Engineer: The target is the extracellular solute-binding protein from Halalkalibacterium halodurans.

Target sequence: MKWFILLLSLYVISGCSNSSDQLEVKIYSESLQPFVHEIERAVSDVRAVDIQFQAPFAEKLVLDIVAQEGDLFIVDEDLLRAIYDPIGLYPLYEVSRESFVDQERLSDYEDREGGEVTYYALPLSFAGSDVALFIPLYSERKEEVMDLLIDGFDLQLER

Starting minibinder: QRRRRMSEREERRRRRDRDFEFRMEILRRFLDKSKDKSKEELEEIFDAFLSFLRSKDFDDDERPDFIELVREFFGEQMEKYEREEQ

Here is the predicted structure of the unmutated complex.
């Protein structure tokens, strides 16, 4: 009977490739962990997501971006501000500063190029926690993530 | 003049090379921001980088460049702390 267990283990390995359709949402926030169900409720009707809580450390965040793992990143604002750099982040041309609720927090995530101001992360307050969201530049699923931000998180983004 | 043609394979390889250089620059900027951290914080970052380097998430020809970046940065930081203890 031990040989059947070994053979089953080989077949289980081949089944690991089937999870590519879910959007990967990576969360680097200790304070949001108790609210995982509220986050799932906000997004579940919009799109199938895989919510992953990561160690809320800057090196973990940066290494996950470099590994190109994750479609949407949600990060404690204190963590992100300490290491903020627009390199590797999608420029959010859909954001209008004039219509954004938290304009002062939005300024923390700007970058100026040729007199133009572009934003690379979106501040959000959720369940009493101040976080920021961003889309990694490597993402091939940016449209799906935008739908999630607009319809799941009720962010007012212009197109 | 006719457009210089590139094979599909050559184009994919050049894209991967540019992509890798971009990922290395992301790491380099993070490490530059980390140079003022405490010895304990740098040791935690070093451990995370070692765990990352043992991963099977990148091509074998990329691993030596990651190793060199890690060696250069952490070597400089350890020398700095040794001088401060003298």

Analyst: Every structure and binding effect here is computed rather than measured, however plausible it seems.

Engineer: Does I26→F + L27→I make the binder bind the target better?

Analyst: No, predicted binding is far worse. In the binder's first helix, I26 rests against target V66, I87 and G88. Phenylalanine adds V62 and I65 but loses G88, while position 27 touches V66 either way. Binder F22 also loses target L137, and binder I45 loses target E59. The ring may be too bulky here, though the two mutations can't be separated.

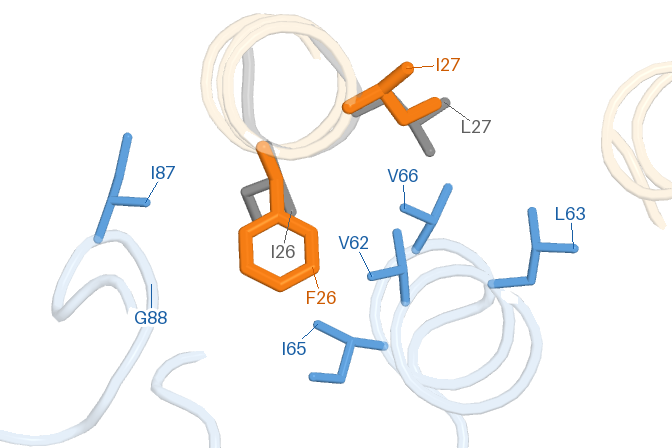
I26→F + L27→I near target V62, V66 and I87, with old side chains gray, new ones orange and target residues blue. Throughout, dashed lines are the polar contacts of just the one model drawn; the text follows the consensus of the predictions, so the two can differ.

Engineer: Good or bad for binding: R23→H + F66→Y?

Analyst: Very bad, by prediction. Originally, binder R23 hydrogen-bonds to the backbone of target V66 and lies against V66 and Q68, while F66, in the binder's third helix, also touches that valine. The variant has no reliable docked position, so its contacts are unknown. Histidine's shorter reach or tyrosine's added hydroxyl could be responsible.

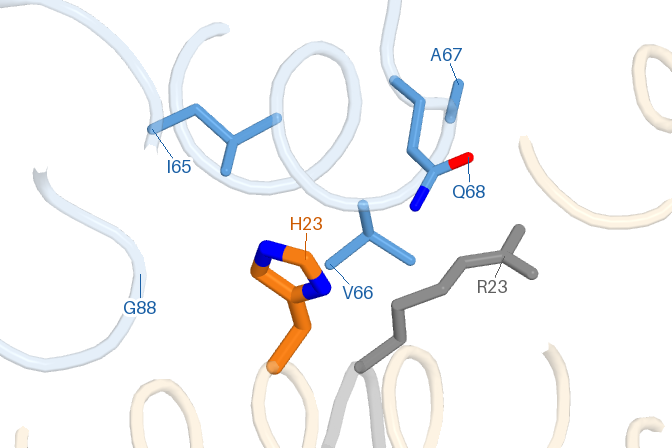
R23→H near target V66 and Q68, with the variant overlaid on the parent's pose.

Engineer: What verdict would you give F22→R + F52→L?

Analyst: Favourable; predicted binding goes up, and this becomes the parent sequence. Arginine at binder position 22 keeps target I87 and L137 but gives up G88. In the second helix, F52 touches target L63 and A67, whereas leucine meets E59, K60 and L63. Binder F49 gains target E59 and binder L53 gains target L63, although binder K56 nears the like-charged target K60. The smaller leucine may let this helix settle better, but arginine could contribute too.

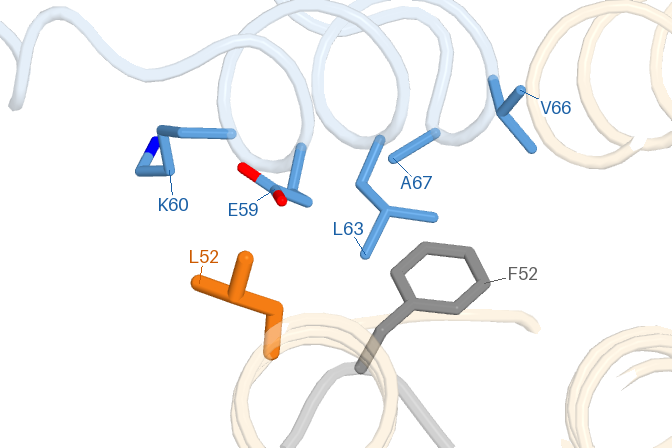
F52→L beside target E59, K60, L63 and A67.

Engineer: What's the binding outcome of R23→Q + M78→L?

Analyst: A large predicted reduction. Glutamine keeps the hydrogen bond to target V66's backbone but no longer touches Q68. Binder position 78 has no stable target contact in either form. The binder shifts: its F30 loses target I83, its F49 and L52 lose target E59, and its E44 approaches that same negative charge. Keeping the hydrogen bond appears insufficient.

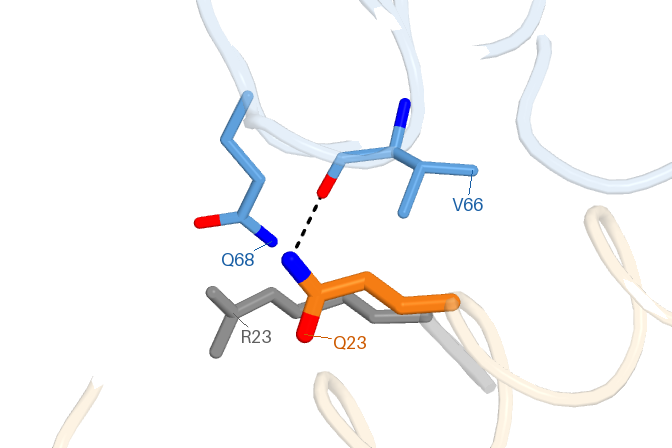
R23→Q beside target V66 and Q68, with the parent overlaid on the variant's pose.

Engineer: Does D57→N + F66→M strengthen or weaken the complex?

Analyst: It's predicted to weaken it greatly. Binder loop residue D57 has no lasting contact in the parent sequence, and asparagine gains a hydrogen bond to target A67's backbone. Methionine, however, loses the ring's contact with target V66. The binder moves, separating its F30 from target I83 and breaking its K33 salt bridge to target D85. The new bond may come at the cost of the overall fit.

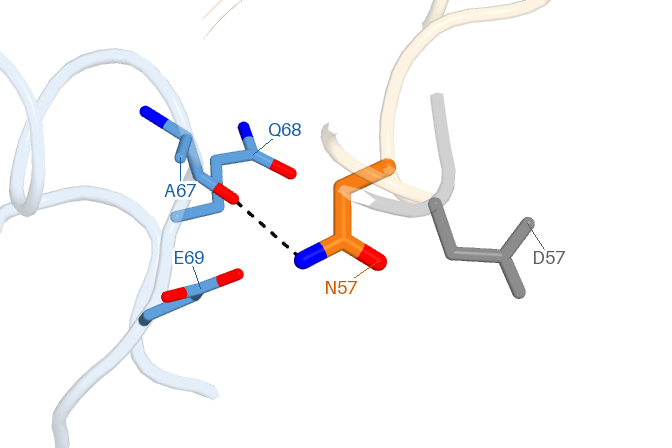
D57→N near target A67, Q68 and E69, with the parent overlaid on the variant's pose.

Engineer: I need a binder at least as good as the parent sequence. Does S7→P + R23→Q clear that bar?

Analyst: No, it's predicted to fall far short. Binder position 7 stays off the interface, though proline can disturb a helix. This time Q23 keeps arginine's contacts with target V66 and Q68, and binder R15 gains a salt bridge to target E140. Yet the binder shifts again, with the same losses at target I83 and E59. Both Q23 variants behave alike, suggesting that arginine helps hold the binder's orientation.

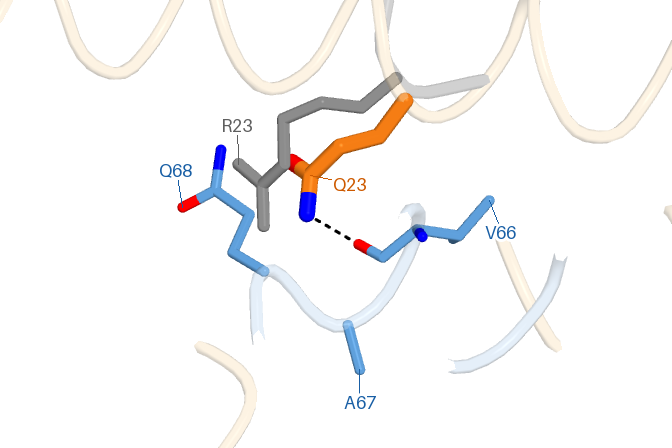
R23→Q near target V66, A67 and Q68, with the parent overlaid on the variant's pose.

Engineer: Does I26→Q + F30→N improve binding?

Analyst: No, it's expected to bind far worse, and no dependable pose emerges. In the parent sequence, I26 covers target V66 and I87, and F30 spans target A58, E59, V62 and I83. Those surfaces are mostly nonpolar. Two polar amides probably can't replace the oily side chains that shield them from water.

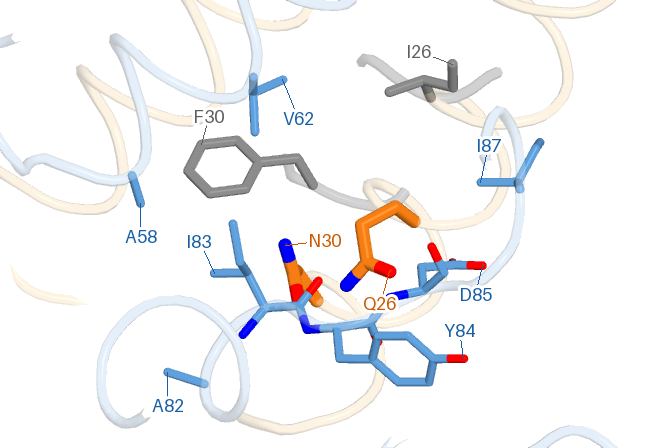
I26→Q + F30→N near target A58, V62, I83 and I87, with the variant overlaid on the parent's pose.

Engineer: Is K33→R + F49→H good or bad for binding?

Analyst: Neither, in the prediction, so the parent sequence stays. Binder K33 forms a salt bridge with target D85. Arginine instead hydrogen-bonds to the backbone of target A82 and Y84 and leans on I83. Histidine keeps F49's contacts with target E59 and L63, and binder L27 also reaches L63. Plausibly, one polar attachment replaces another while one flat ring stands in for another.

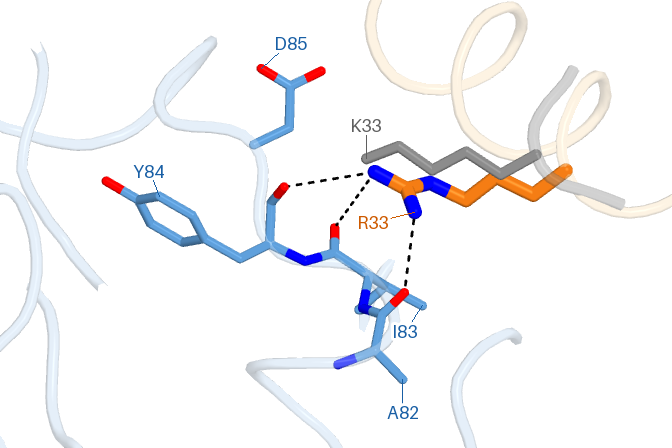
K33→R beside target A82, I83, Y84 and D85.

Engineer: Your verdict on F58→S + F66→L?

Analyst: Strongly unfavourable; modelled binding drops. Binder F58, in a loop, covers target V66 and A67, and binder F66 also meets V66. Neither replacement holds a target contact. Binder L52 loses target E59 too, and binder K56 loses target L63. Removing both rings probably leaves this nonpolar patch poorly covered.

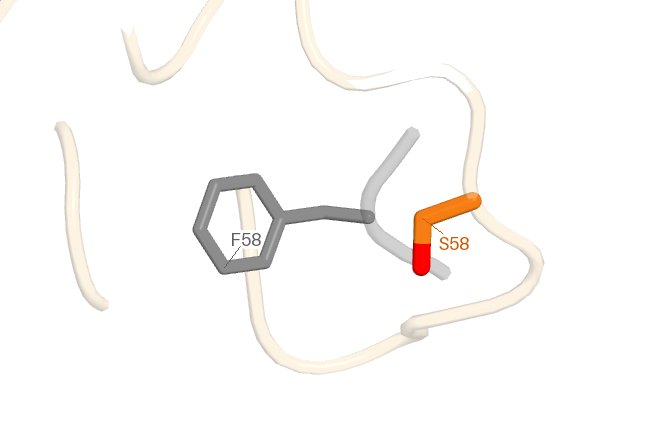
F58→S, with the parent overlaid on the variant's pose.

Engineer: What happens to binding with A48→N + L53→I?

Analyst: A predicted improvement, and both mutations enter the parent sequence. In the binder's second helix, A48 makes no consistent contact, whereas the longer asparagine reaches target F57 and E59. Position 53 touches target L63 as either leucine or isoleucine. The added reach is a reasonable explanation, though isoleucine's shape may matter as well.

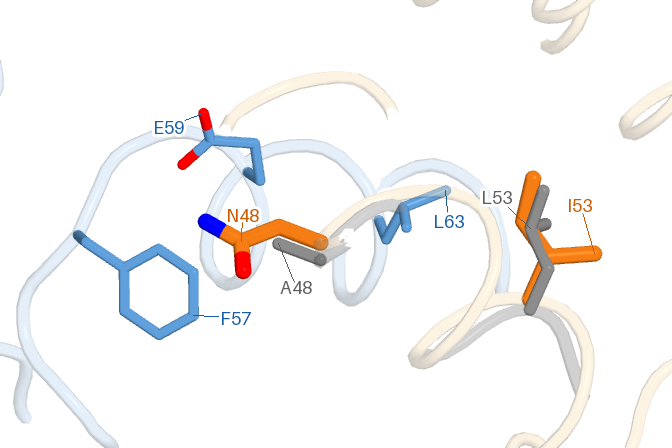
A48→N + L53→I beside target F57, E59 and L63.

Engineer: Does R29→L + I53→V strengthen or weaken the complex?

Analyst: It weakens the modelled complex. Binder R29 pairs with target D85 and lies against I87. Leucine touches both but can't form a salt bridge, and binder K33's bridge to D85 disappears too. The smaller valine still meets target L63. Leaving the aspartate without either positive partner is a likely cost.

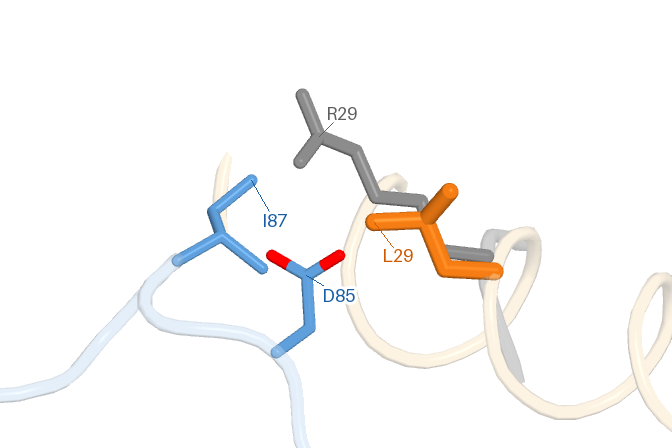
R29→L beside target D85 and I87.

Engineer: Does F30→L + K33→M at least match the parent sequence?

Analyst: No, predicted binding falls short. Leucine keeps target A58, V62 and I83 but loses F30's contact with E59. Methionine keeps K33's contact with target I83 but has no charge to pair with D85. Both the smaller nonpolar surface and the missing salt bridge could contribute.

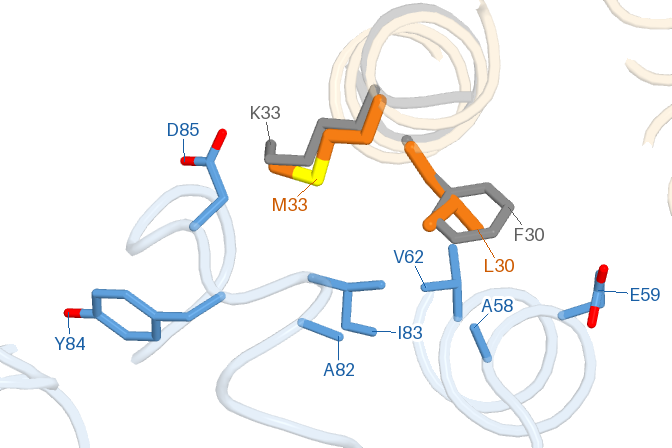
F30→L + K33→M near target A58, E59, V62, I83 and D85.

Engineer: Does I45→M + N48→Y make it bind better?

Analyst: No, predicted binding stays about the same, and neither mutation is kept. Binder position 45 still touches target E59, and position 48 still touches target F57 and E59. Binder K33 gains hydrogen bonds to the backbone of target I83 and Y84, while binder L52 loses target F57. The larger tyrosine finds no new partners, so extra bulk seems to offer little here.

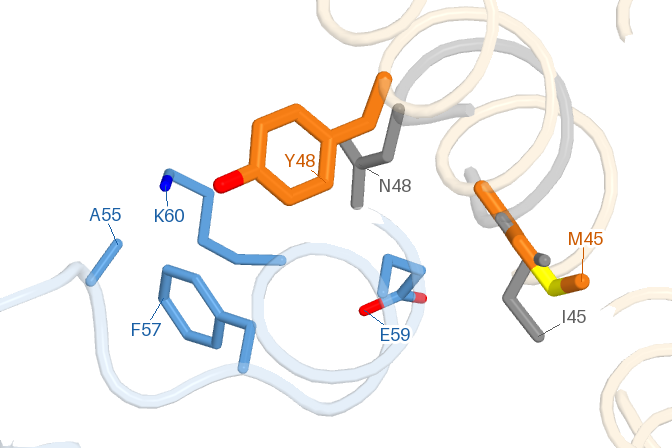
I45→M + N48→Y near target F57, E59 and K60.

Engineer: Good or bad: R22→Y + F66→M?

Analyst: Neither; computed binding is flat, so the parent sequence stands. Binder R22 now touches only target L137. Tyrosine adds I87 and G88, with a hydrogen bond to G88's backbone. Methionine only grazes target L63 and V66, where F66 sits against V66. A gain may be offsetting a loss. In this setting at least, the ring at binder position 66 is replaceable.

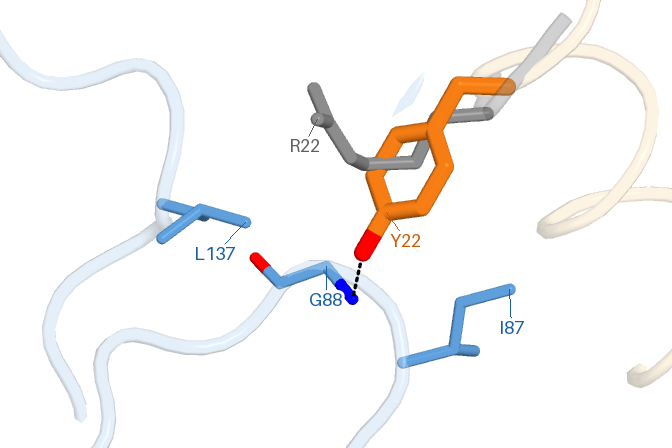
R22→Y beside target I87, G88 and L137.

Engineer: How would you rate L27→P + L52→N?

Analyst: Very unfavourable for predicted binding. Binder L27 only brushes target V62 and V66. Proline contacts them more firmly, but it lacks a backbone amide hydrogen and probably strains the first helix. Binder L52 sits against target F57, E59, K60 and L63, whereas polar asparagine scarcely reaches K60 and L63. Binder K33 also loses target I83, and binder K56 loses target D64. Either mutation could do the damage.

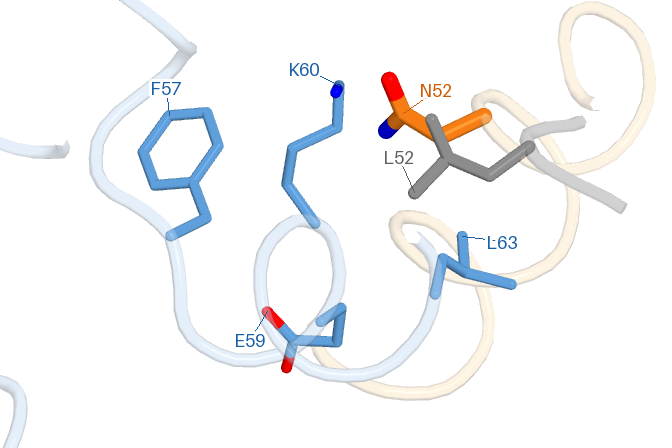
L52→N near target F57, E59, K60 and L63.

Engineer: Which design is best overall, and what does this target want?

Analyst: The best carries F22→R + A48→N + F52→L + L53→I. It has a confidently modelled interface and is predicted to bind better than the starting design.

Final sequence: QRRRRMSEREERRRRRDRDFERRMEILRRFLDKSKDKSKEELEEIFDNFLSLIRSKDFDDDERPDFIELVREFFGEQMEKYEREEQ

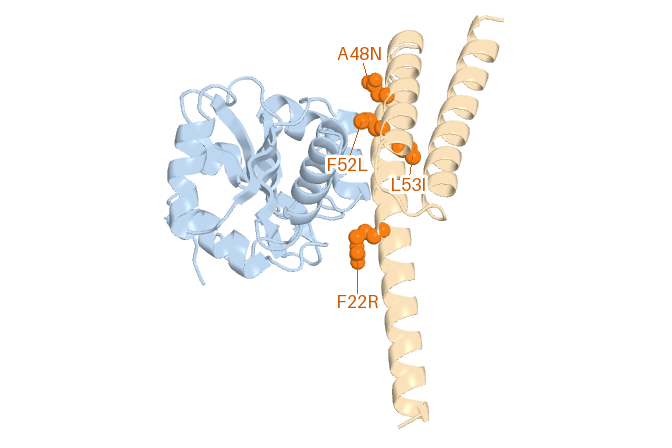
The final complex, with the target pale blue, the binder pale orange and side chains that differ from the start as orange spheres.

Analyst: The predictions favour nonpolar cover for the target's V62, L63, V66, A67, I83 and I87. The binder supplies it with I26 and F30 in the first helix, L52 and I53 in the second, and F58 in the loop, supported by F49 and F66.

Around that core, they favour binder R23 bonding to target V66's backbone, and positive side chains at binder positions 29 and 33 near target D85. Binder K56 adds salt bridges to target D64 and E69, and binder N48 extends the contact to target F57 and E59. Binder positions 22, 45, 48 and 49 appear to accept some variety.

The predictions argue against small or polar replacements at binder positions 26, 30, 52 and 58, a bulky ring at 26, replacing R23, removing the charges near target D85, and proline within the first helix. Because the mutations come in pairs, these preferences for individual positions remain inferences.